User: The target is a SnoaL-like domain-containing protein from Alphaproteobacteria: MTIDAKTFIDALRTLEDNSDVEPIAALFADGAEISNPLVEHGGRDGAAAFWTAYRGTFDSIHSEFRNIVEQDGVALLEWVSEGSVDGKDVRYGGVSVIESGERGITVFRTYFDPAKIGRVMSADVG

The starting antibody Fv is: VH: DVQLQESGPGLVKPSQSLSLTCSVTGYSITPNASDSWIRQFPGNKLEWMGYIFGSKLKYFNPSLKSRFSITRDTSKNQFFLKLNSVTTEDTATYYCTRRNLTDKDEHFWGQGTSVTVSS VL: DIQLTQTTSSLSASLGDRVTISCRASQDVYFLLNWYQQKPDGTVKLLIYYTSNLASGVPSRFTASGSGRDYSLAISNLEQEDIATYFCQQLGRGPWTFGGGTKLEIK

Structure prediction before any mutation:
């Protein structure tokens, strides 16, 4: 089943708003390649583990999507995210790439400036 | 095999709190488990009450979030329901469930425990 | 909340028959729809996860399909052990909700 951008965005909002990881984790195929500048996870450990770590980084997080380009099972999503990490406001933007096959998302890559998150996270991890 | 068993009082008075325990046996790994409470009202309607996943994620049915909580004791392989300020409308059979997100083809259910809220 | 409608609340069939149970969601649930069997003694088992995938240990005479808002469960070659109530459940849009159930009786 090919996953379109709207389906992914709706599932991400459910995670961000309600902390419900099931819908977004269910969109990923077994063995999906998942990466971002701060964390790299293989699909064998599961999308649920990755997205749980994502949500757990933030006290709150909300993403808005701007440009979305979809063709032939590939989606590119430009976004801006706002929230807080350990009581400190964060705002950063980036791009995510989603590649889908017949069994769901097979590749998910995210590109953003990790300094916006890394500095806040380092101060709080001790 | 994995087995789940609900335990707790079968009768609770209105305005009191309901507490239930789910005891899990078998070789299931609890850190990757999604543990839920589901209840079935007279007339067979099922309601998902909420789940806990990992160390941080809790998601509750919005209709219950102010009254309902889940906690977990991984050392005893148990998880718990607390439902405050019960009314007769909370009379139901309560099920605990465990879903392992590594093995999506399995969803373990307890046998259910009947709870009546009555004066 | 997403309402799941199982329009048939009960049905009666003969051993060896094929029956189909329908479930319609009030909105698109993105294939995230499961089916459960509840036996008369109250025990519940997962039959189908994510539209059409057979759960562990479930006989192949159970099949399911659907997309968007419309889903169905089919049971072929009905056996006595299939006397149960069948529920659909969605997890595509929070909170998770269940259909009202379809009770299967064998005459």
């Amino acid at each position: 089943m090919t996953i379109d951008a709207k389906t992914f965005i709706d599932a991400l909002r459910t995670l961000e708003d309600n902390s419900d990881v099931e819908p977004i984790a269910a969109l990923f195929a077994d063995g999906a390649e998942i990466s971002n500048p701060l964390v790299e996870h293989g699909g064998r450990d599961g999308a649920a583990a990755f997205w749980t770590a994502y949500r757990g980084t933030f006290d709150s997080i909300h993403s808005e999507f701007r440009n979305i380009v979809e063709q032939d099972g590939v989606a590119l999503l430009e976004w801006v995210s706002e929230g807080s990490v350990d009581g400190k406001d964060v705002r950063y933007g980036g791009v995510s790439v989603i590649e889908s096959g017949e069994r769901g998302i097979t590749v998910f890559r995210t590109y953003f400036d990790p300094a916006k998150i890394g500095r806040v996270m380092s101060a709080d991890v001790g | 095999d994995v087995q789940l068993q609900e335990s707790g009082p079968g009768l609770v008075k209105p305005s009191q709190s309901l507490s239930l325990t789910c005891s899990v046996t078998g070789y299931s790994i609890t850190p990757n488990a999604s543990d839920s409470w589901i209840r079935q009202f007279p007339g067979n309607k099922l309601e998902w009450m909420g789940y806990i996943f990992g160390s941080k994620l809790k998601y509750f049915n919005p209709s219950l979030k102010s009254r309902f909580s889940i906690t977990r004791d991984t050392s005893k392989n148990q998880f718990f329901l607390k439902l405050n300020s019960v009314t007769t409308e909370d009379t139901a059979t309560y099920y605990c469930t465990r879903r392992n997100l590594t093995d999506k083809d399995e969803h373990f259910w307890g046998q259910g425990t009947s709870v009546t809220v009555s004066s | 909340d997403i309402q799941l409608t199982q329009t048939t609340s009960s049905l009666s069939a003969s051993l060896g028959d094929r029956v189909t149970i329908s479930c319609r969601a009030s909105q698109d649930v993105y294939f995230l729809l499961n089916w459960y069997q509840q036996k008369p003694d109250g025990t519940v088992k997962l039959l189908i996860y994510y539209t059409s995938n057979l759960a562990s240990g479930v006989p192949s005479r159970f099949t399911a399909s659907g997309s968007g808002r419309d889903y169905s469960l089919a049971i072929s070659n009905l056996e006595q052990e299939d006397i149960a109530t069948y529920f659909c459940q969605q997890l595509g849009r929070g909170p998770w909700t269940f259909g009202g159930g379809t009770k299967l009786e064998i005459k």

Where does it sit?

Model: On a mostly helical surface spanning acidic Asp20 and Glu22, nonpolar Val21, Pro23 and Ala48, and the N-terminal region. Binder residues carry H: or L: for heavy or light chain, target residues have no prefix, and numbering is sequential along each chain. All structures and outcomes here are computed, not measured.

User: Evaluate H:L57E: better binder, worse, or equivalent?

Model: A far worse binder, by prediction. H:Leu57 rests against Val21, Thr52 and Arg55, whereas the glutamate design has no reliable placement. A charge probably suits this partly nonpolar patch poorly.

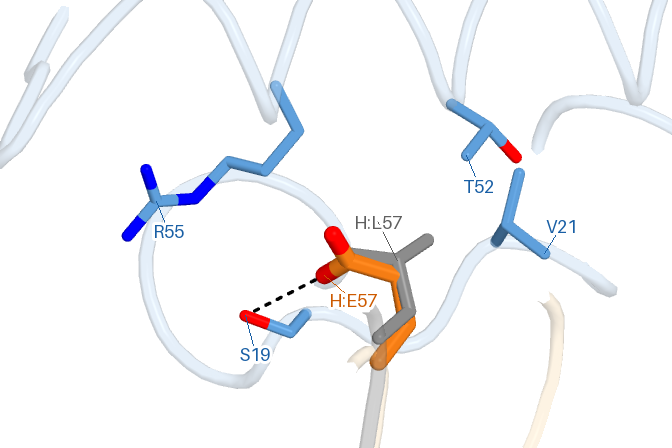
H:L57E near Val21, Thr52 and Arg55, with the old side chain gray, the new orange and target residues blue. Here and below, any dashes link polar atoms that lie close in one sampled model; the text follows the consensus of the predictions, so the two can differ.

User: Is H:Y59I with L:F31I better, worse, or the same as the current lead?

Model: Predicted to be far worse. H:Tyr59 lies against Asn18 and Asp20, and L:Phe31 against Met1 and Leu27. Without both rings the complex becomes uncertain, though neither substitution can be blamed alone.

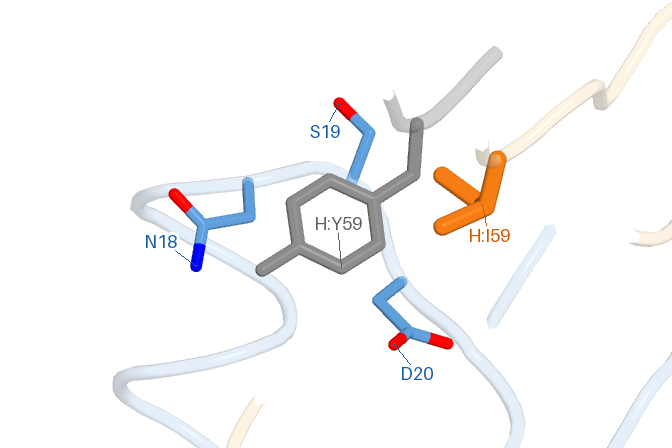
H:Y59I beside Asn18, Ser19 and Asp20.

User: True or false: H:F53Y with L:Y30D binds less tightly than the current lead.

Model: False; it is predicted to bind more tightly and becomes the current lead. H:Tyr53 keeps the ring's contacts with Val21, Ala48 and Thr52. L:Asp30 still touches Thr7 but loses tyrosine's hydrogen bonds to Lys6 and Asp10, and sits near Asp10's like charge. New hydrogen bonds from H:Lys104 to the Ala25 and Phe28 backbones may compensate, but the substitutions' effects cannot be separated.

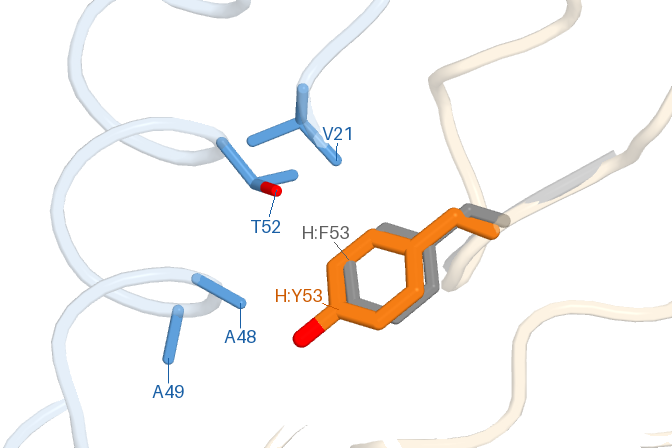
H:F53Y among Val21, Ala48, Ala49 and Thr52.

User: Does H:K58T hurt binding?

Model: No, it helps in the model and is carried forward. H:Lys58 only grazes Asn18 and Ser19, and threonine just brushes Ser19. The contacts do not explain the gain.

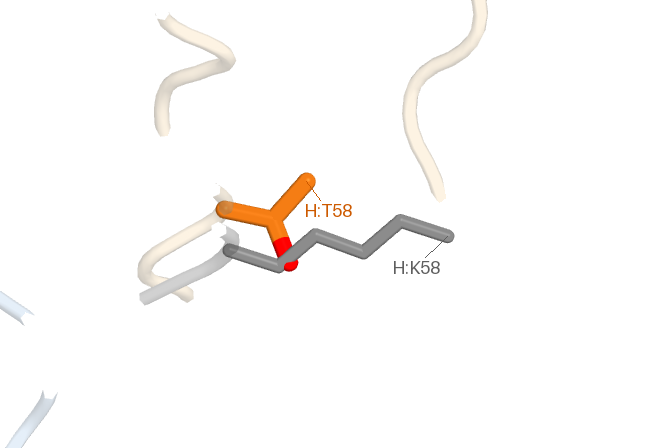
H:K58T, with no target residue close enough to draw.

User: What would you expect from H:Y51D?

Model: Expect much weaker binding. H:Tyr51 hydrogen-bonds to Asp20 and the Val21 backbone and leans on Glu22. The aspartate design cannot be placed confidently, plausibly because it loses that reach and brings negative charge toward two acids.

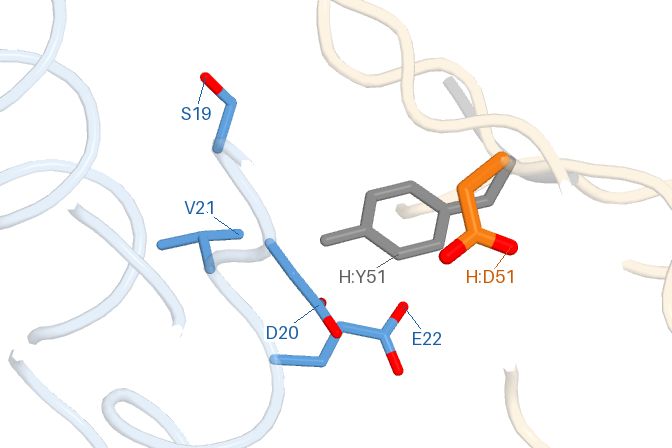
H:Y51D overlaid on the earlier pose, near Asp20, Val21 and Glu22.

User: I'm tempted to drop H:Y59F. Would I miss a better binder?

Model: No, drop it; predicted binding declines sharply. Phenylalanine keeps tyrosine's contacts with Asn18 and Asp20, so the local picture offers no explanation. Elsewhere, Glu22 loses its hydrogen bond to H:Ser34 and contacts with H:Tyr51 and H:Leu101, engaging L:Tyr50 and L:Leu91 instead. That rearrangement may be the cost.

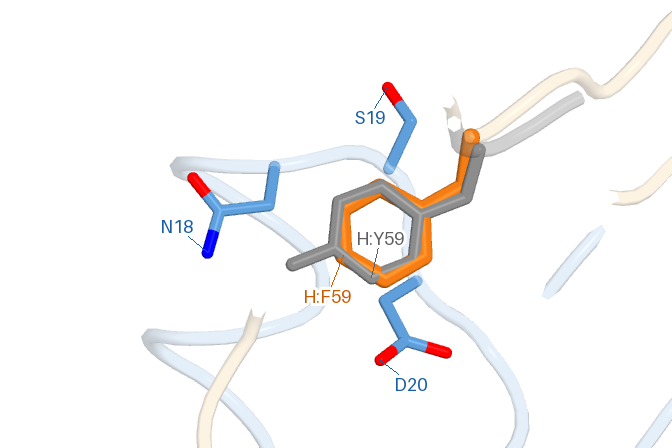
H:Y59F beside Asn18, Ser19 and Asp20.

User: Evaluate H:L101Y: better, worse, or equivalent?

Model: Far worse, as modelled. H:Leu101 fits against Glu22 and Ala48, while tyrosine yields no dependable complex. Its ring may be too large for that space.

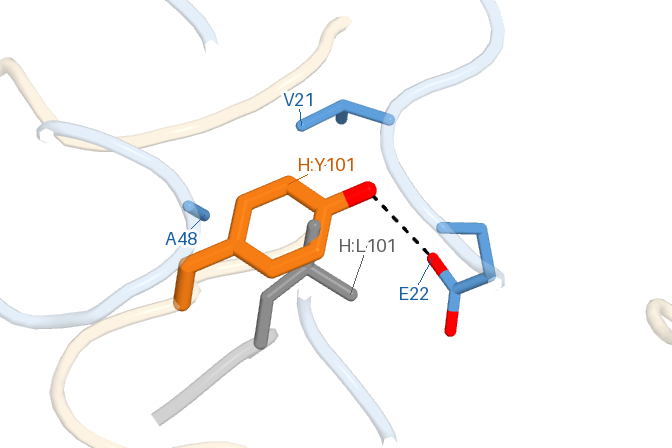
H:L101Y near Val21, Glu22 and Ala48.

User: Is L:F31W better, worse, or the same as the current lead?

Model: Much worse in the prediction. L:Phe31 nestles among Met1, Ile3 and Leu27. With tryptophan the binding arrangement is unresolved, suggesting limited room in this hydrophobic patch.

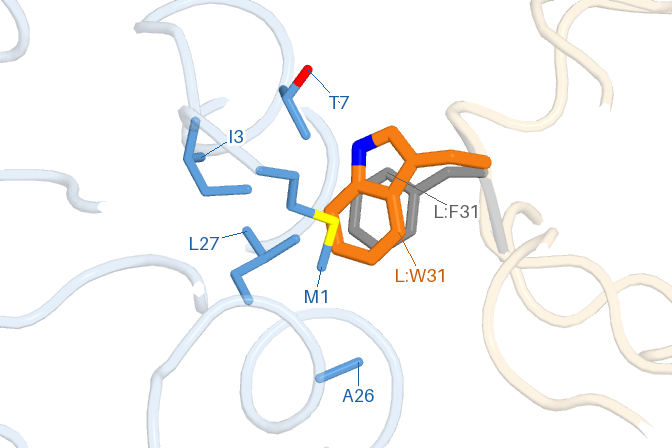
L:F31W overlaid on the earlier pose, near Met1, Ile3 and Leu27.

User: True or false: H:Y51N with L:G94R binds less tightly.

Model: True, predicted binding is far weaker, with no trustworthy placement. Asparagine removes the ring that engages Asp20, Val21 and Glu22, while arginine adds bulk where L:Gly94 skims Asp20. The result echoes H:Y51D, though either substitution could be responsible.

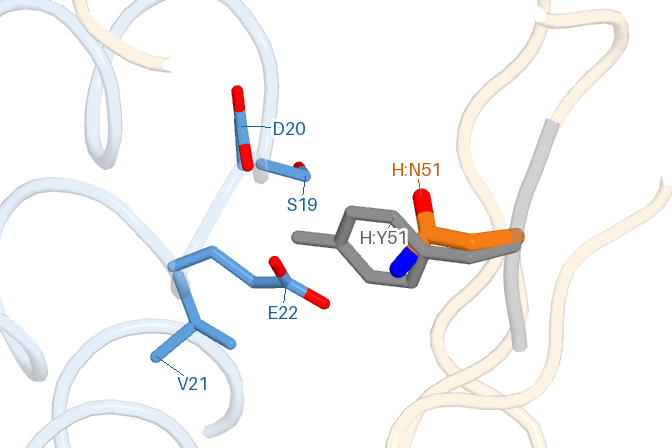
H:Y51N overlaid on the earlier pose, near Asp20, Val21 and Glu22.

User: Does H:Y53F with H:G54S hurt binding?

Model: Yes, modelled binding suffers badly and the docking becomes uncertain. Phenylalanine cannot make the hydrogen bond H:Tyr53 now forms with the Ala49 backbone. H:Gly54 has no lasting target contact but may permit a loop shape that serine disfavors. The starting design accommodates phenylalanine, which casts suspicion on serine without isolating it.

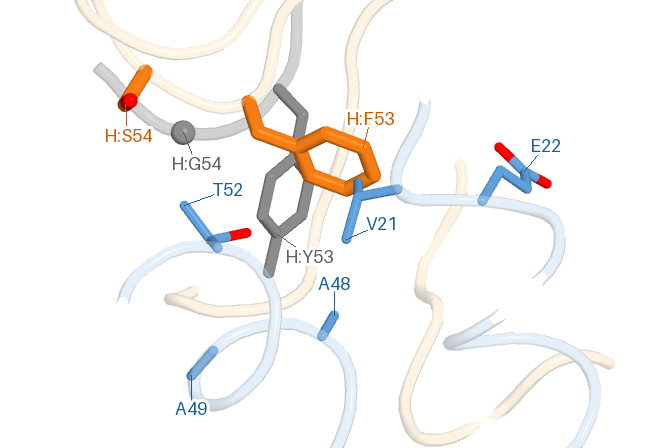
H:Y53F and H:G54S near Val21, Ala48, Ala49 and Thr52.

User: What would you expect from L:W96Y?

Model: Expect stronger binding, probably; this becomes the current lead. L:Trp96 lies against Glu22, whereas tyrosine hydrogen-bonds to Asp20 and touches Pro23. Offering the carboxylate a hydroxyl likely helps.

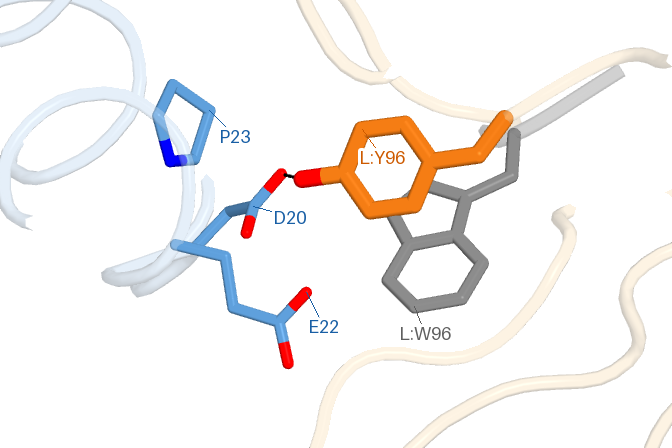
L:W96Y beside Asp20, Glu22 and Pro23.

User: Would dropping H:S34F with H:R99K mean missing a better binder?

Model: No, computed binding declines. H:Lys99 preserves arginine's salt bridge to Glu22, but H:Phe34 trades serine's hydrogen bond to Glu22 for packing against Val21, Glu22 and Ala48. That trade may be costly, although this pair alone cannot show it.

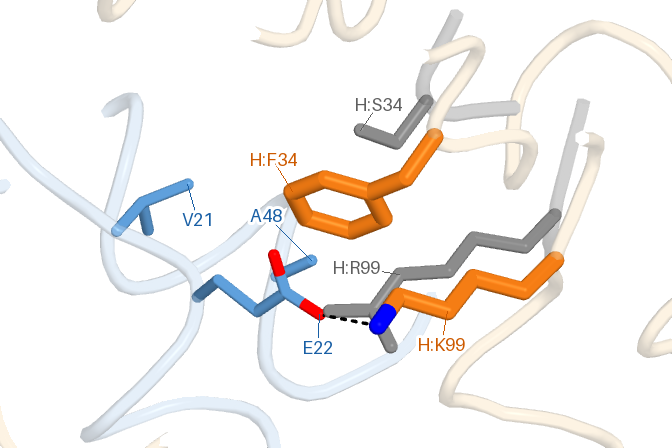
H:S34F and H:R99K near Val21, Glu22 and Ala48.

User: Evaluate H:R99K with L:L91F: better, worse, or equivalent?

Model: A better predicted binder, and both substitutions are kept. L:Leu91 scarcely reaches Pro23, while phenylalanine covers Glu22, Pro23 and Ala26, apparently filling spare space. H:Lys99 retains the Glu22 salt bridge and also packs against that residue. Either or both could supply the gain.

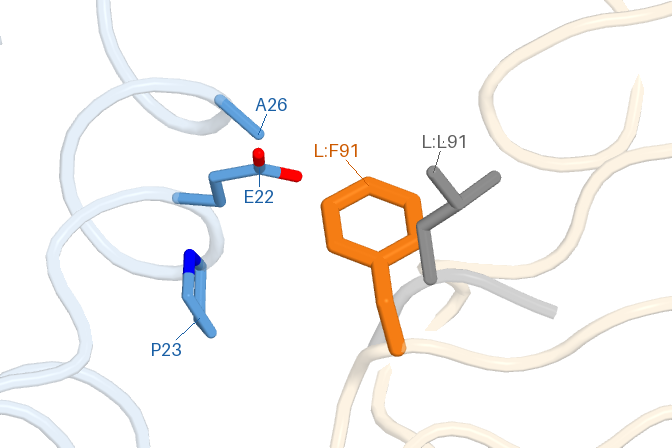
L:L91F beside Glu22, Pro23 and Ala26.

User: Is H:S55R with L:F31H better, worse, or the same?

Model: About the same by prediction, so the current lead stays. H:Arg55 reaches Gly126, where serine has no stable contact. L:His31 keeps Met1 but loses Ile3, Thr7 and Leu27. The effects may cancel, or both may be small.

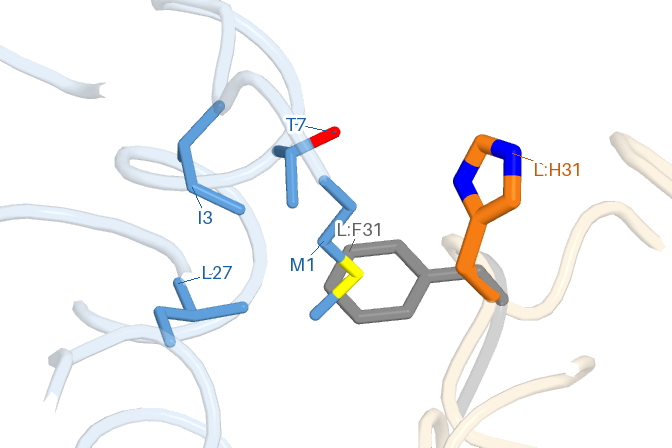
L:F31H near Met1, Ile3, Thr7 and Leu27.

User: True or false: H:S34F alone binds less tightly than the current lead.

Model: True, as computed. The ring again meets Val21, Glu22 and Ala48 at the expense of serine's hydrogen bond, and H:Tyr53 loses contact with Val21 and Thr52. This isolates the substitution as harmful, probably through the missing bond and crowding of a neighbor.

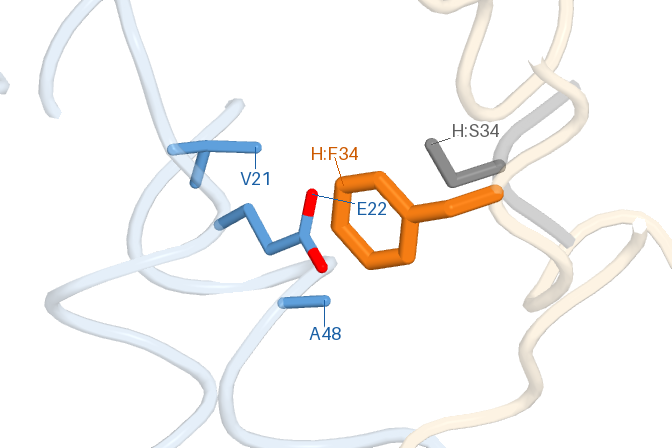
H:S34F beside Val21, Glu22 and Ala48.

User: Does L:D30E hurt binding?

Model: No, predicted binding is essentially unchanged, and L:Asp30 stays. Both acids form a salt bridge with Lys6, touch Thr7 and sit against like-charged Asp10, so the extra length seems to add nothing.

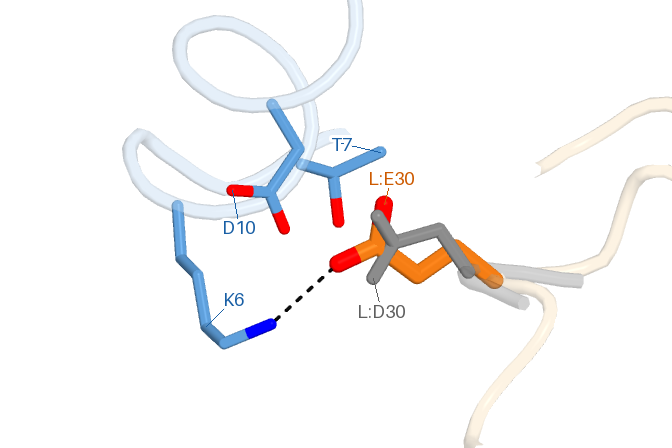
L:D30E beside Lys6, Thr7 and Asp10.

User: Which design is best overall?

Model: The one carrying H:F53Y, H:K58T, H:R99K, L:Y30D, L:L91F and L:W96Y. It is predicted to bind far better than the start, with a confidently modelled interface.

Its sequence is: VH: DVQLQESGPGLVKPSQSLSLTCSVTGYSITPNASDSWIRQFPGNKLEWMGYIYGSKLTYFNPSLKSRFSITRDTSKNQFFLKLNSVTTEDTATYYCTRKNLTDKDEHFWGQGTSVTVSS VL: DIQLTQTTSSLSASLGDRVTISCRASQDVDFLLNWYQQKPDGTVKLLIYYTSNLASGVPSRFTASGSGRDYSLAISNLEQEDIATYFCQQFGRGPYTFGGGTKLEIK

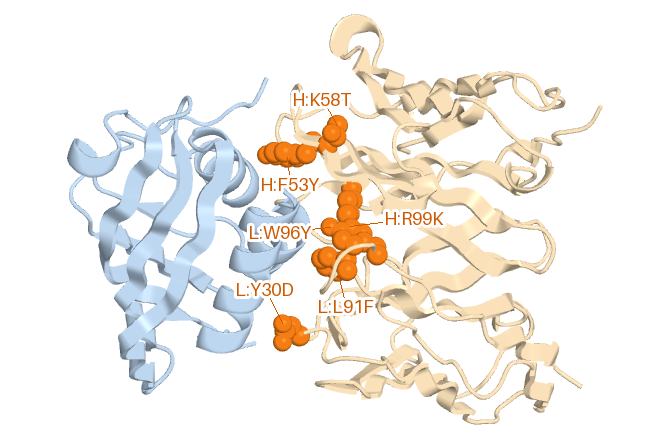
The final complex, with the target pale blue, the binder pale orange and substituted side chains as orange spheres.

User: What does this target want from a binder?

Model: The predictions favor hydrogen-bond donors and positive charge around its acidic center: H:Tyr51 and L:Tyr96 for Asp20, and small H:Ser34 plus basic H:Lys99 for Glu22. Around that, they favor fitted packing: H:Tyr53 and H:Leu57 on Val21 and Thr52, H:Leu101 on Ala48, L:Phe91 over Pro23 and Ala26, and L:Phe31 at the N-terminal patch. They also prefer H:Thr58 and H:Tyr59, hydroxyl included, for less evident reasons. Either L:Asp30 or L:Glu30 serves opposite Lys6.

They disfavor acids replacing H:Tyr51 or H:Leu57, and bulkier aromatics replacing H:Ser34, H:Leu101 or L:Phe31.